The starting design was an antibody Fv, made up of a VH and a VL chain, directed at a bacterial DUF302 domain-containing protein. Modelling did not settle on a reliable position for it on the target, so no initial contacts could be assigned.

Target sequence: MEYALKKETSLSYEEALQKLPELLKEQGFGVLTEIDVKETLKKKLDVDYDKYKILGACNPKFAYKALSNEPEVGVLLPCNVVVHEKDGKTMIMAFNPINIGQMSDNPTLKELGTEVKSAFEQIFAKIPG

Starting design: VH: EVKLVESGGGLVKLGGSLKLSCAASGFTFSSYAMSWVRQTPEKRLELVAAINSDGDETYYPDTVKGLFTISRDNAKNTLYLQMSRLKSEDTALYYCTRDDGPFGDFDIIAYWGQGTSVTVSS VL: DIVLTQSTSSLSASLGDRVTITCRASQDVLDFLSWYQQRPDGTVKLLIYYADILKSGVPSRFSGSGSGTDYSLTITNLEQEDIATYFCQQETFDYPATFGGGTKLEIK

A model of the two together, with the target as the first chain:
Amino acid sequence: MEYALKKETSLSYEEALQKLPELLKEQGFGVLTEIDVKETLKKKLDVDYDKYKILGACNPKFAYKALSNEPEVGVLLPCNVVVHEKDGKTMIMAFNPINIGQMSDNPTLKELGTEVKSAFEQIFAKIPG
Amino acid sequence: EVKLVESGGGLVKLGGSLKLSCAASGFTFSSYAMSWVRQTPEKRLELVAAINSDGDETYYPDTVKGLFTISRDNAKNTLYLQMSRLKSEDTALYYCTRDDGPFGDFDIIAYWGQGTSVTVSS
Amino acid sequence: DIVLTQSTSSLSASLGDRVTITCRASQDVLDFLSWYQQRPDGTVKLLIYYADILKSGVPSRFSGSGSGTDYSLTITNLEQEDIATYFCQQETFDYPATFGGGTKLEIK
């Protein structure tokens, strides 16, 4: 089972980071957290890594339903979306939400995983590429 | 039990100033965003100010931006609204509200006080 | 700003009735829609949030439904204490919270 949805985009790294929060909002996802991996590795270890940013995206209705049914699901939240640039190519990746339902026997989490996957498919469809 | 008690309302002259207070109890005040919502004499509800749990992010609609200032004192469990250059349109019942939401910002207005009345006389 | 329209400003019903109050948004609010009860004495309580989730302590005869731009609050088995004005409210990302104009429920 592949754990990530992936799409190479014609957008630059910077353009993707500006566009992606807008696309996420169209499906009700807000960006709660960011980790700039390149900046962090340079600051902490003095290492030059690729442009790489992790966005923690969350839809509060889906998060509330998931946590109310199975609090342990919080270890998989928020839904991470990653922008990575290597060799002039920009890749957008997200945790595949269908795995939330497959990691649990809870029927509500299976339904939620499908709903979130559908939302991410709509988001990825609008990414130029 | 979540309890929000507003005070400081009253009659104030056009162009005057007034500071409202909201005493909070029954919950960890510093963990929640807070808001002020007013109800006009026409019974319309409108958000007039919001502040996050730390107090470092605020929101104002354009109608009151630059005129109202929301603040909080987390050590005293108290929310404030400083109102300046009051107009007749500011006559309303002012409610203190607590926002509940997983994002630490303004999500669900979940609990309301009883309100404090502000009347701006011409 | 997102405008919420409650097309019925006043509604009369009998005890025991089923009533439905509607709220239309000027654009998709993605189920970030709440319902509030304001009693005649001015007290306000949250009934429903995220379109269809019942607030703890609210009687199960209250329910919310809808999606996109069209939302409803339904009260079954109407009781005397349900005499109130009902407001919808949205808080969608990047838009300030706005309220509907209210629907006053009266008993015949």

All structures and binding outcomes described here were computed, not measured. Residues are numbered sequentially along each chain rather than by an antibody numbering scheme, and binder residues are marked VH or VL. At each step, changes were made to the best design so far, termed the reference, and the variant was compared with it.

## Step 1: VL positions 30, 50 and 93

For tyrosine in place of VL Leu30, arginine in place of VL Tyr50 and leucine in place of VL Phe93, the prediction was that binding went down. The changes spanned all three VL complementarity-determining regions (CDRs). Neither design could be placed reliably, so contacts offered no explanation, and the starting design remained the reference.

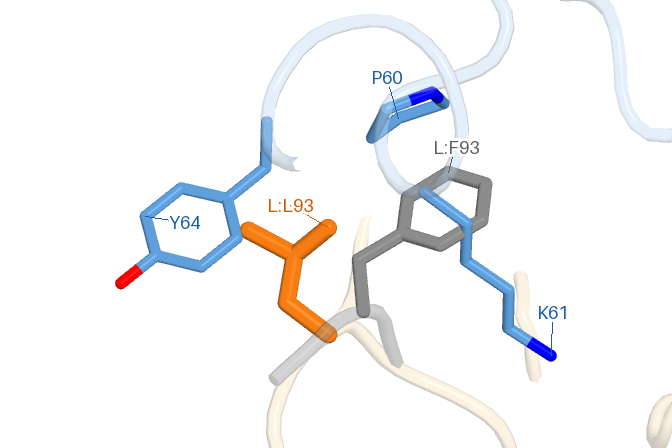
Leucine (orange) in place of VL Phe93 (gray), with target Pro60, Lys61 and Tyr64 (blue) and the earlier binder superposed on the new pose. Only one of the repeated predictions is pictured each time, with dashes for its possible hydrogen bonds; the text goes by what most predictions agree on, which may be fewer bonds.

## Step 2: VH position 103

Tyrosine in place of VH Phe103 amounted to a predicted downgrade in binding and was discarded. It added only a hydroxyl to this CDR-H3 ring, but without a dependable pose the surroundings of that group were unknown.

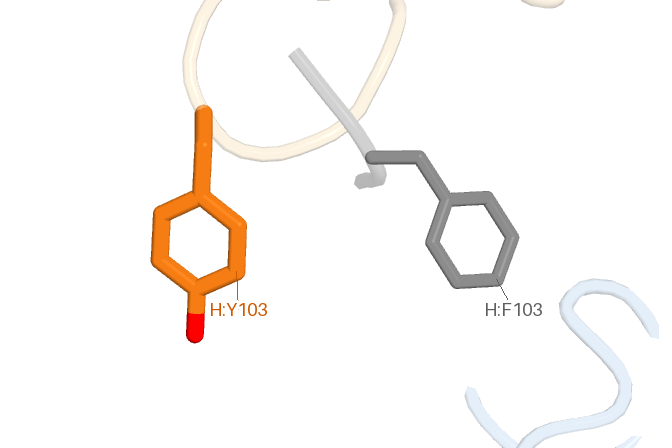
Tyrosine in place of VH Phe103, with the earlier binder superposed on the new pose and no target residue near enough to draw.

## Step 3: VH positions 53 and 109, VL position 91

The variant with histidine in place of VH Ser53, methionine in place of VH Ile109 and glycine in place of VL Glu91 was predicted to bind about as well as the reference. These changes in CDR-H2, CDR-H3 and CDR-L3 left the pose unresolved and were not kept.

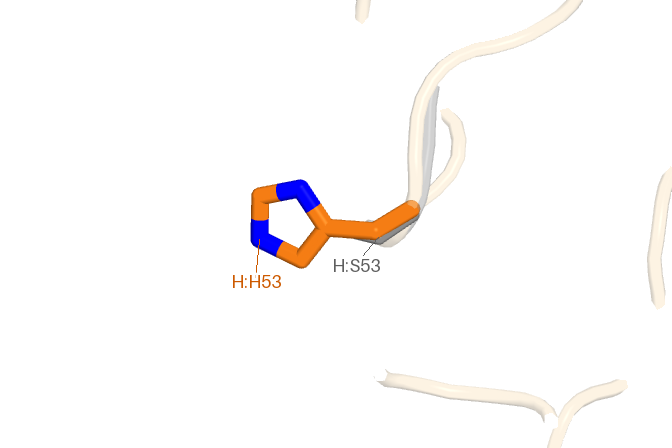
Histidine in place of VH Ser53, with the earlier binder superposed on the new pose and no target residue near enough to draw.

## Step 4: VL positions 50 and 52

Asparagine in place of VL Tyr50 and glycine in place of VL Asp52 gave what was computed to be a worse binder. CDR-L2 lost an aromatic ring and a negative charge, but no trustworthy pose showed which mattered. Both changes were dropped.

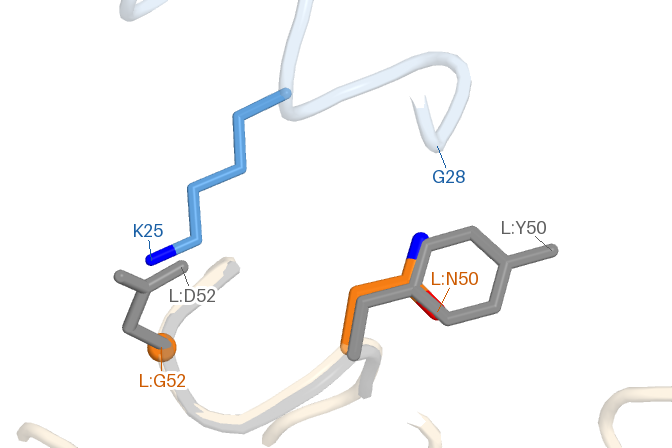
Asparagine in place of VL Tyr50 and glycine in place of VL Asp52, with target Lys25 and Gly28 and the earlier binder superposed on the new pose.

## Step 5: VH position 103, VL position 30

Here leucine in place of VH Phe103 and phenylalanine in place of VL Leu30 lowered predicted binding, and the reference stood. Both sites, in CDR-H3 and CDR-L1, stayed hydrophobic while changing shape. The placement was too uncertain to reveal a cause.

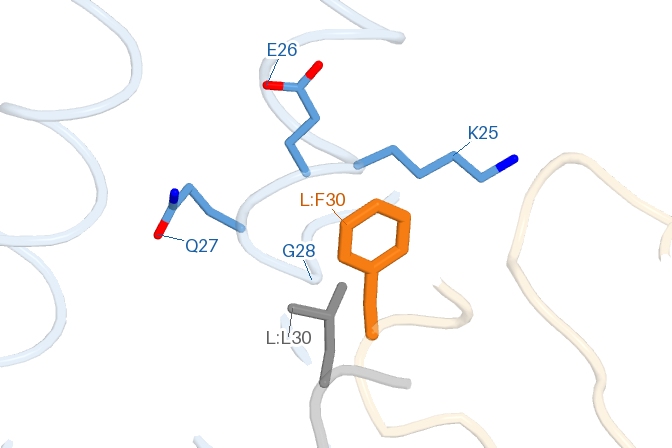
Phenylalanine in place of VL Leu30, with target Lys25, Glu26, Gln27 and Gly28.

## Step 6: VL position 32

The computed call for valine in place of VL Phe32 was that binding fell, and the change was rejected. A small branched side chain may have been a poor substitute for the broad CDR-L1 ring, although no reliable contacts were available to support this.

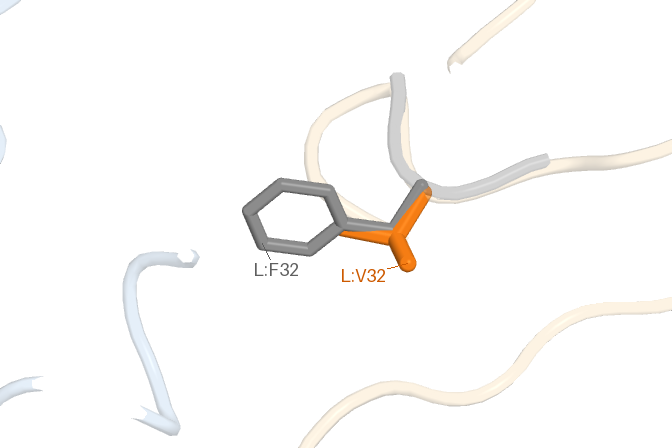
Valine in place of VL Phe32, with the earlier binder superposed on the new pose and no target residue near enough to draw.

## Step 7: VL positions 31 and 32

Isoleucine in place of VL Asp31 and tyrosine in place of VL Phe32 represented a downgrade in modelled binding. CDR-L1 lost a charge and gained a hydroxyl, but the pose remained undetermined and the effects could not be separated. Neither change was retained.

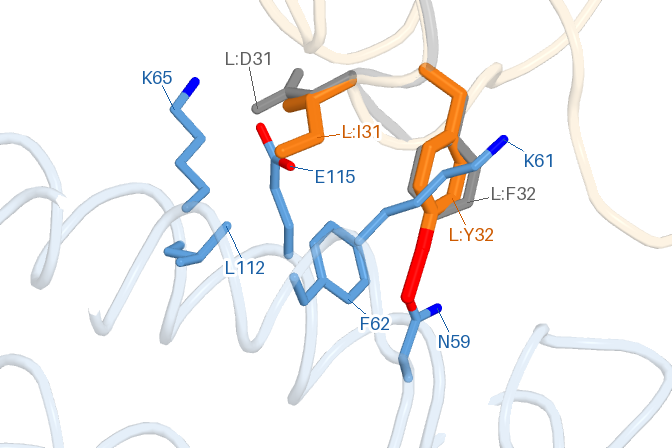
Isoleucine in place of VL Asp31 and tyrosine in place of VL Phe32, with target Asn59, Lys61, Phe62, Lys65, Leu112 and Glu115 and the earlier binder superposed on the new pose.

## Step 8: VL positions 50 and 97

Set against the reference, the variant with tryptophan in place of VL Tyr50 and proline in place of VL Ala97 was a stronger predicted binder. The Fv now adopted a credible pose. VL Trp50, in CDR-L2, lay against target Pro60, Lys61 and Tyr64 and made a backbone hydrogen bond to that lysine. Its large indole plausibly suited this helical surface, formed by two rings and the aliphatic stem of a lysine.

VL Pro97 made no persistent target contact, but could have helped by stiffening CDR-L3, so neither change could be credited alone. Both were carried into the new reference.

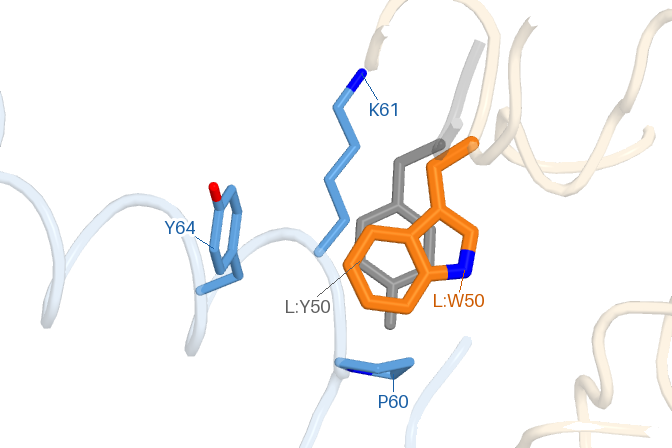
Tryptophan in place of VL Tyr50, with target Pro60, Lys61 and Tyr64.

## Step 9: VH position 56

Glycine in place of VH Asp56 was computed to be an essentially neutral change. Neither residue at this CDR-H2 site engaged the target consistently, which probably explained why the carboxylate was dispensable. The reference kept its aspartate.

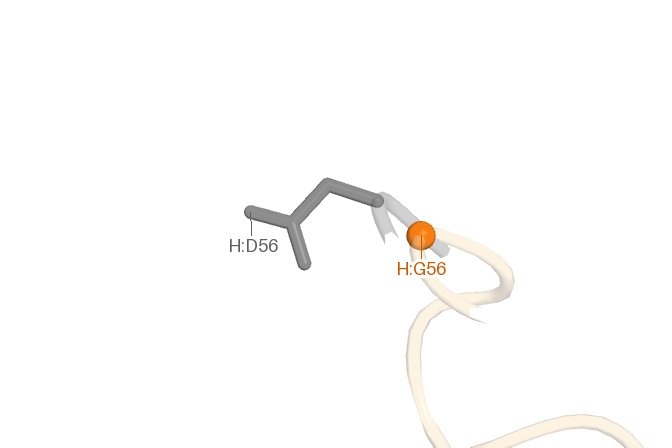
Glycine in place of VH Asp56, with no target residue near enough to draw.

## Step 10: VH position 103, VL positions 30 and 31

Here glutamine in place of VH Phe103, threonine in place of VL Leu30 and serine in place of VL Asp31 lowered predicted binding sharply. In the reference, VH Phe103 rested on target Leu32, Cys58 and Pro60, VL Leu30 touched target Gln27, and VL Asp31 formed a salt bridge with target Lys61. The variant had no dependable pose and was discarded. Losing two hydrophobic side chains and a charge pair together probably removed too much support.

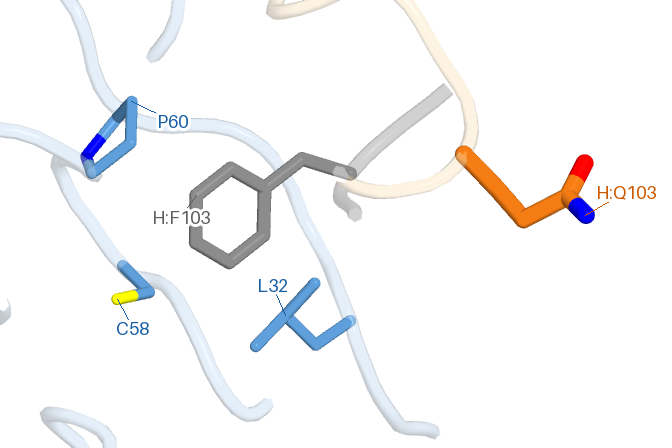
Glutamine in place of VH Phe103, with target Leu32, Cys58 and Pro60 and the variant superposed on the earlier design's pose.

## Step 11: VH position 103, VL position 52

For isoleucine in place of VH Phe103 and tyrosine in place of VL Asp52, the prediction was a large fall in binding. The changes removed the ring that covered target Leu32, Cys58 and Pro60, along with a second carboxylate paired with target Lys61. The variant could no longer be positioned with confidence and was set aside. Either loss may have contributed, since isoleucine lacks a flat face and tyrosine is normally uncharged.

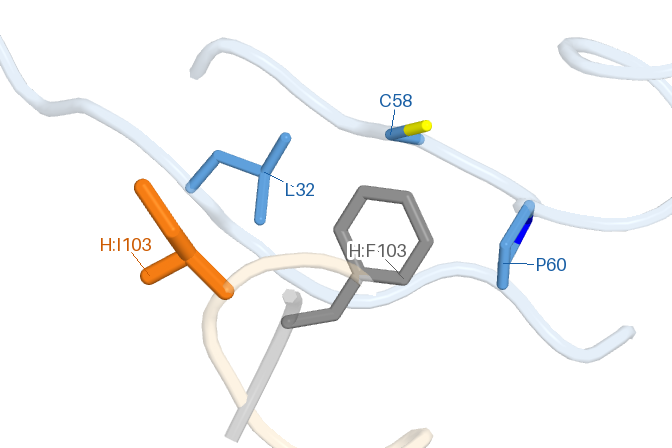
Isoleucine in place of VH Phe103, with target Leu32, Cys58 and Pro60.

## Step 12: VH positions 103 and 105

Isoleucine in place of VH Phe103 and tryptophan in place of VH Asp105 amounted to a predicted downgrade. VH Ile103 only grazed target Leu32, while VH Trp105 took over the patch of target Leu32, Cys58 and Pro60. The packing and salt bridge between VH Asp105 and target Lys25 disappeared. The new ring may have partly compensated for the missing one, but the reference was retained.

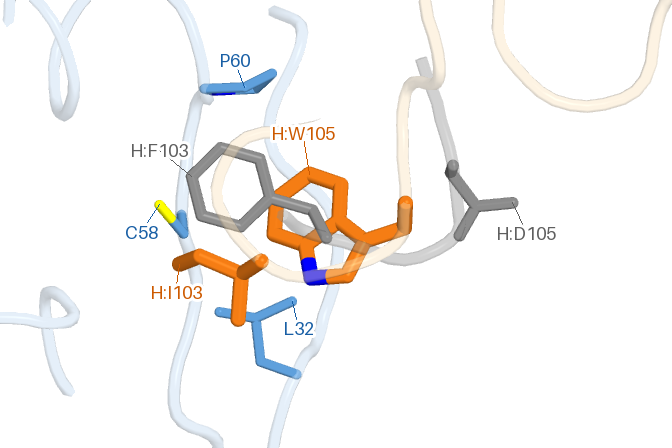
Isoleucine in place of VH Phe103 and tryptophan in place of VH Asp105, with target Leu32, Cys58 and Pro60 and the earlier binder superposed on the new pose.

## Step 13: VH positions 102 and 105, VL position 49

The variant with valine in place of VH Pro102, glutamate in place of VH Asp105 and valine in place of VL Tyr49 was a stronger predicted binder than the reference. VH Glu105 lay against target Leu32, whereas the aspartate had paired with target Lys25. Neither VH position 102 nor the framework site VL 49 held a steady contact before or after.

Nearby, VH Phe103 exchanged target Leu32 for Leu67, and VH Phe106 exchanged target Gly28 for Gly30 and Leu32. Removing the proline may have let CDR-H3 seat its rings better on this nonpolar surface, although no change was tested alone. All three were carried forward.

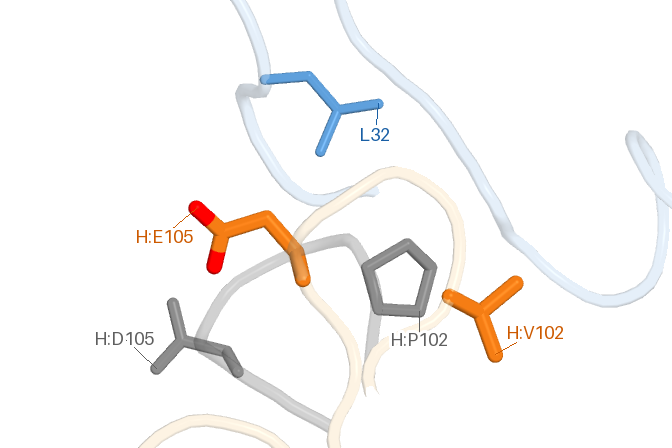
Valine in place of VH Pro102 and glutamate in place of VH Asp105, with target Leu32 and the earlier binder superposed on the new pose.

## Step 14: VH position 103

Tyrosine in place of VH Phe103, in this new background, gave what was computed to be a far worse binder. The phenylalanine had nestled among target Cys58, Pro60, Ala63 and Leu67, whereas the tyrosine met target Gly30, Leu32 and Pro60 in a shifted pose. VH Glu105 lost target Leu32, and VH Phe106 lost target Leu32 and Cys58. The nonpolar site probably could not accommodate a hydroxyl, which needs both room and a hydrogen-bond partner. Phenylalanine was kept.

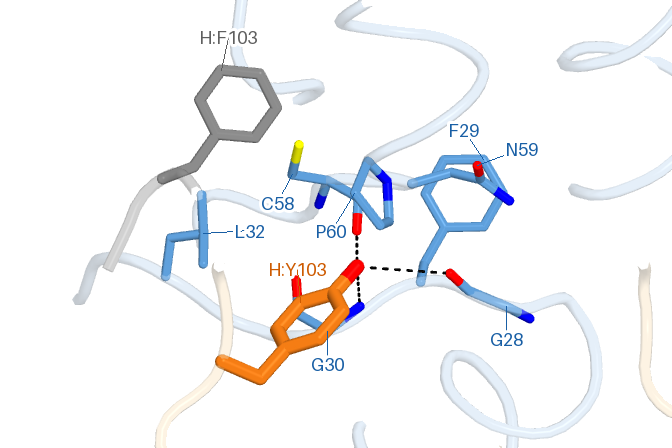
Tyrosine in place of VH Phe103, with target Gly28, Phe29, Gly30, Leu32, Cys58, Asn59 and Pro60 and the earlier binder superposed on the new pose.

## Step 15: VL position 91

Here lysine in place of VL Glu91 raised predicted binding and entered the reference. Neither side chain at this CDR-L3 site made a lasting target contact, and nearby VL Asp94 lost its packing against target Lys25. The contacts therefore did not explain the gain, though the charge reversal may have acted indirectly.

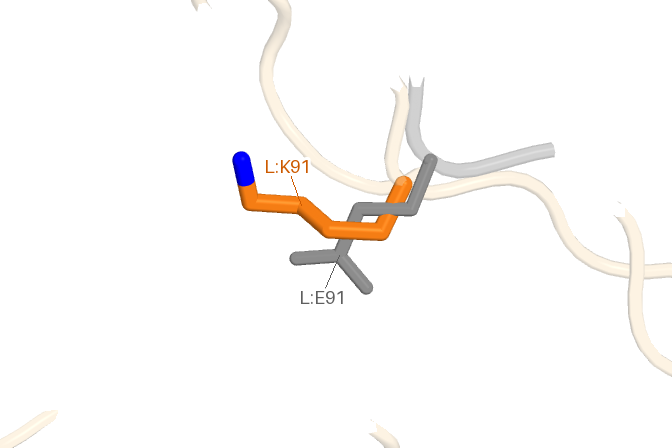
Lysine in place of VL Glu91, with no target residue near enough to draw.

## Step 16: VL positions 50 and 53

The computed call for tyrosine in place of VL Trp50 and phenylalanine in place of VL Ile53 was that binding dropped steeply. VL Tyr50 still touched target Pro60, Lys61 and Tyr64 but lacked the backbone hydrogen bond. VL Phe53 met target Lys65, whereas the isoleucine had rested on target Tyr64, which VL Val49 now reached.

In CDR-H3, VH Phe103 gained target Leu32, VH Glu105 lost it, and VH Phe106 lost both it and target Gly30. The CDR-L2 changes thus appeared to disturb packing across the interface, and neither was kept.

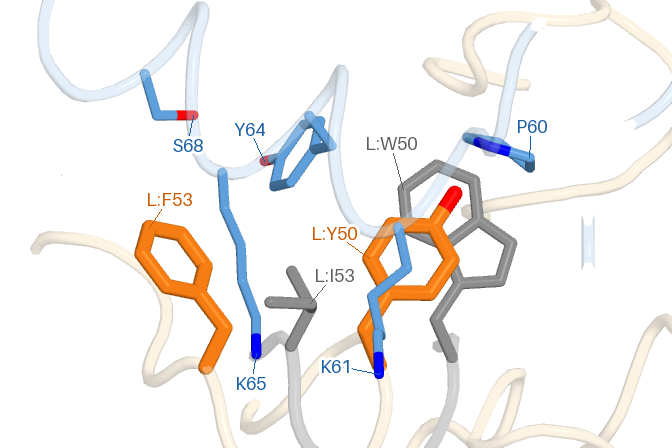
Tyrosine in place of VL Trp50 and phenylalanine in place of VL Ile53, with target Pro60, Lys61, Tyr64, Lys65 and Ser68.

## Final design and target preferences

The best design arose in step 15 and carried VH Val102 and Glu105 with VL Val49, Trp50, Lys91 and Pro97. It was predicted to bind far better than the starting design, through an interface modelled with moderate confidence.

Final design: VH: EVKLVESGGGLVKLGGSLKLSCAASGFTFSSYAMSWVRQTPEKRLELVAAINSDGDETYYPDTVKGLFTISRDNAKNTLYLQMSRLKSEDTALYYCTRDDGVFGEFDIIAYWGQGTSVTVSS VL: DIVLTQSTSSLSASLGDRVTITCRASQDVLDFLSWYQQRPDGTVKLLIVWADILKSGVPSRFSGSGSGTDYSLTITNLEQEDIATYFCQQKTFDYPPTFGGGTKLEIK

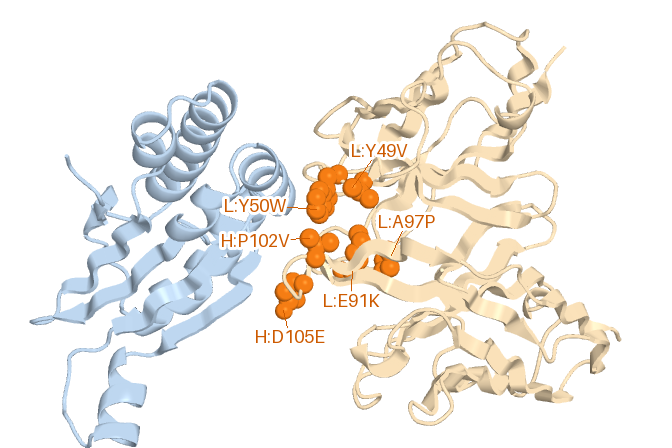
The final complex, with the target in pale blue, the binder in pale orange and side chains that differ from the start as orange spheres.

The predictions favored aromatic side chains over the target's nonpolar surface. VH Phe103 covered target Cys58, Pro60, Ala63 and Leu67, VH Phe106 covered target Gly30, Leu32, Cys58 and Pro60, and VH Glu105 also leaned on that leucine. VL Trp50 lay along the helix bearing target Pro60, Lys61 and Tyr64, with the aliphatic VL Ile53 against that tyrosine. VL Phe32 met target Gly28 and Pro60, VL Phe93 spanned target Lys25 and Gly28 to Gly30, and VL Leu30 touched target Glu26. Acidic side chains complemented the lysines, with salt bridges from VL Asp31 and Asp52 to target Lys61 and from VL Asp94 to target Lys25.

Among single changes, the predictions disfavored tyrosine at VH 103 and valine at VL 32. With less certainty, because the changes came in combination, they also argued against leucine, isoleucine or glutamine at VH 103, against removing the carboxylates at VL 31 and 52, and against a smaller ring at VL 50 paired with a bulkier residue at VL 53.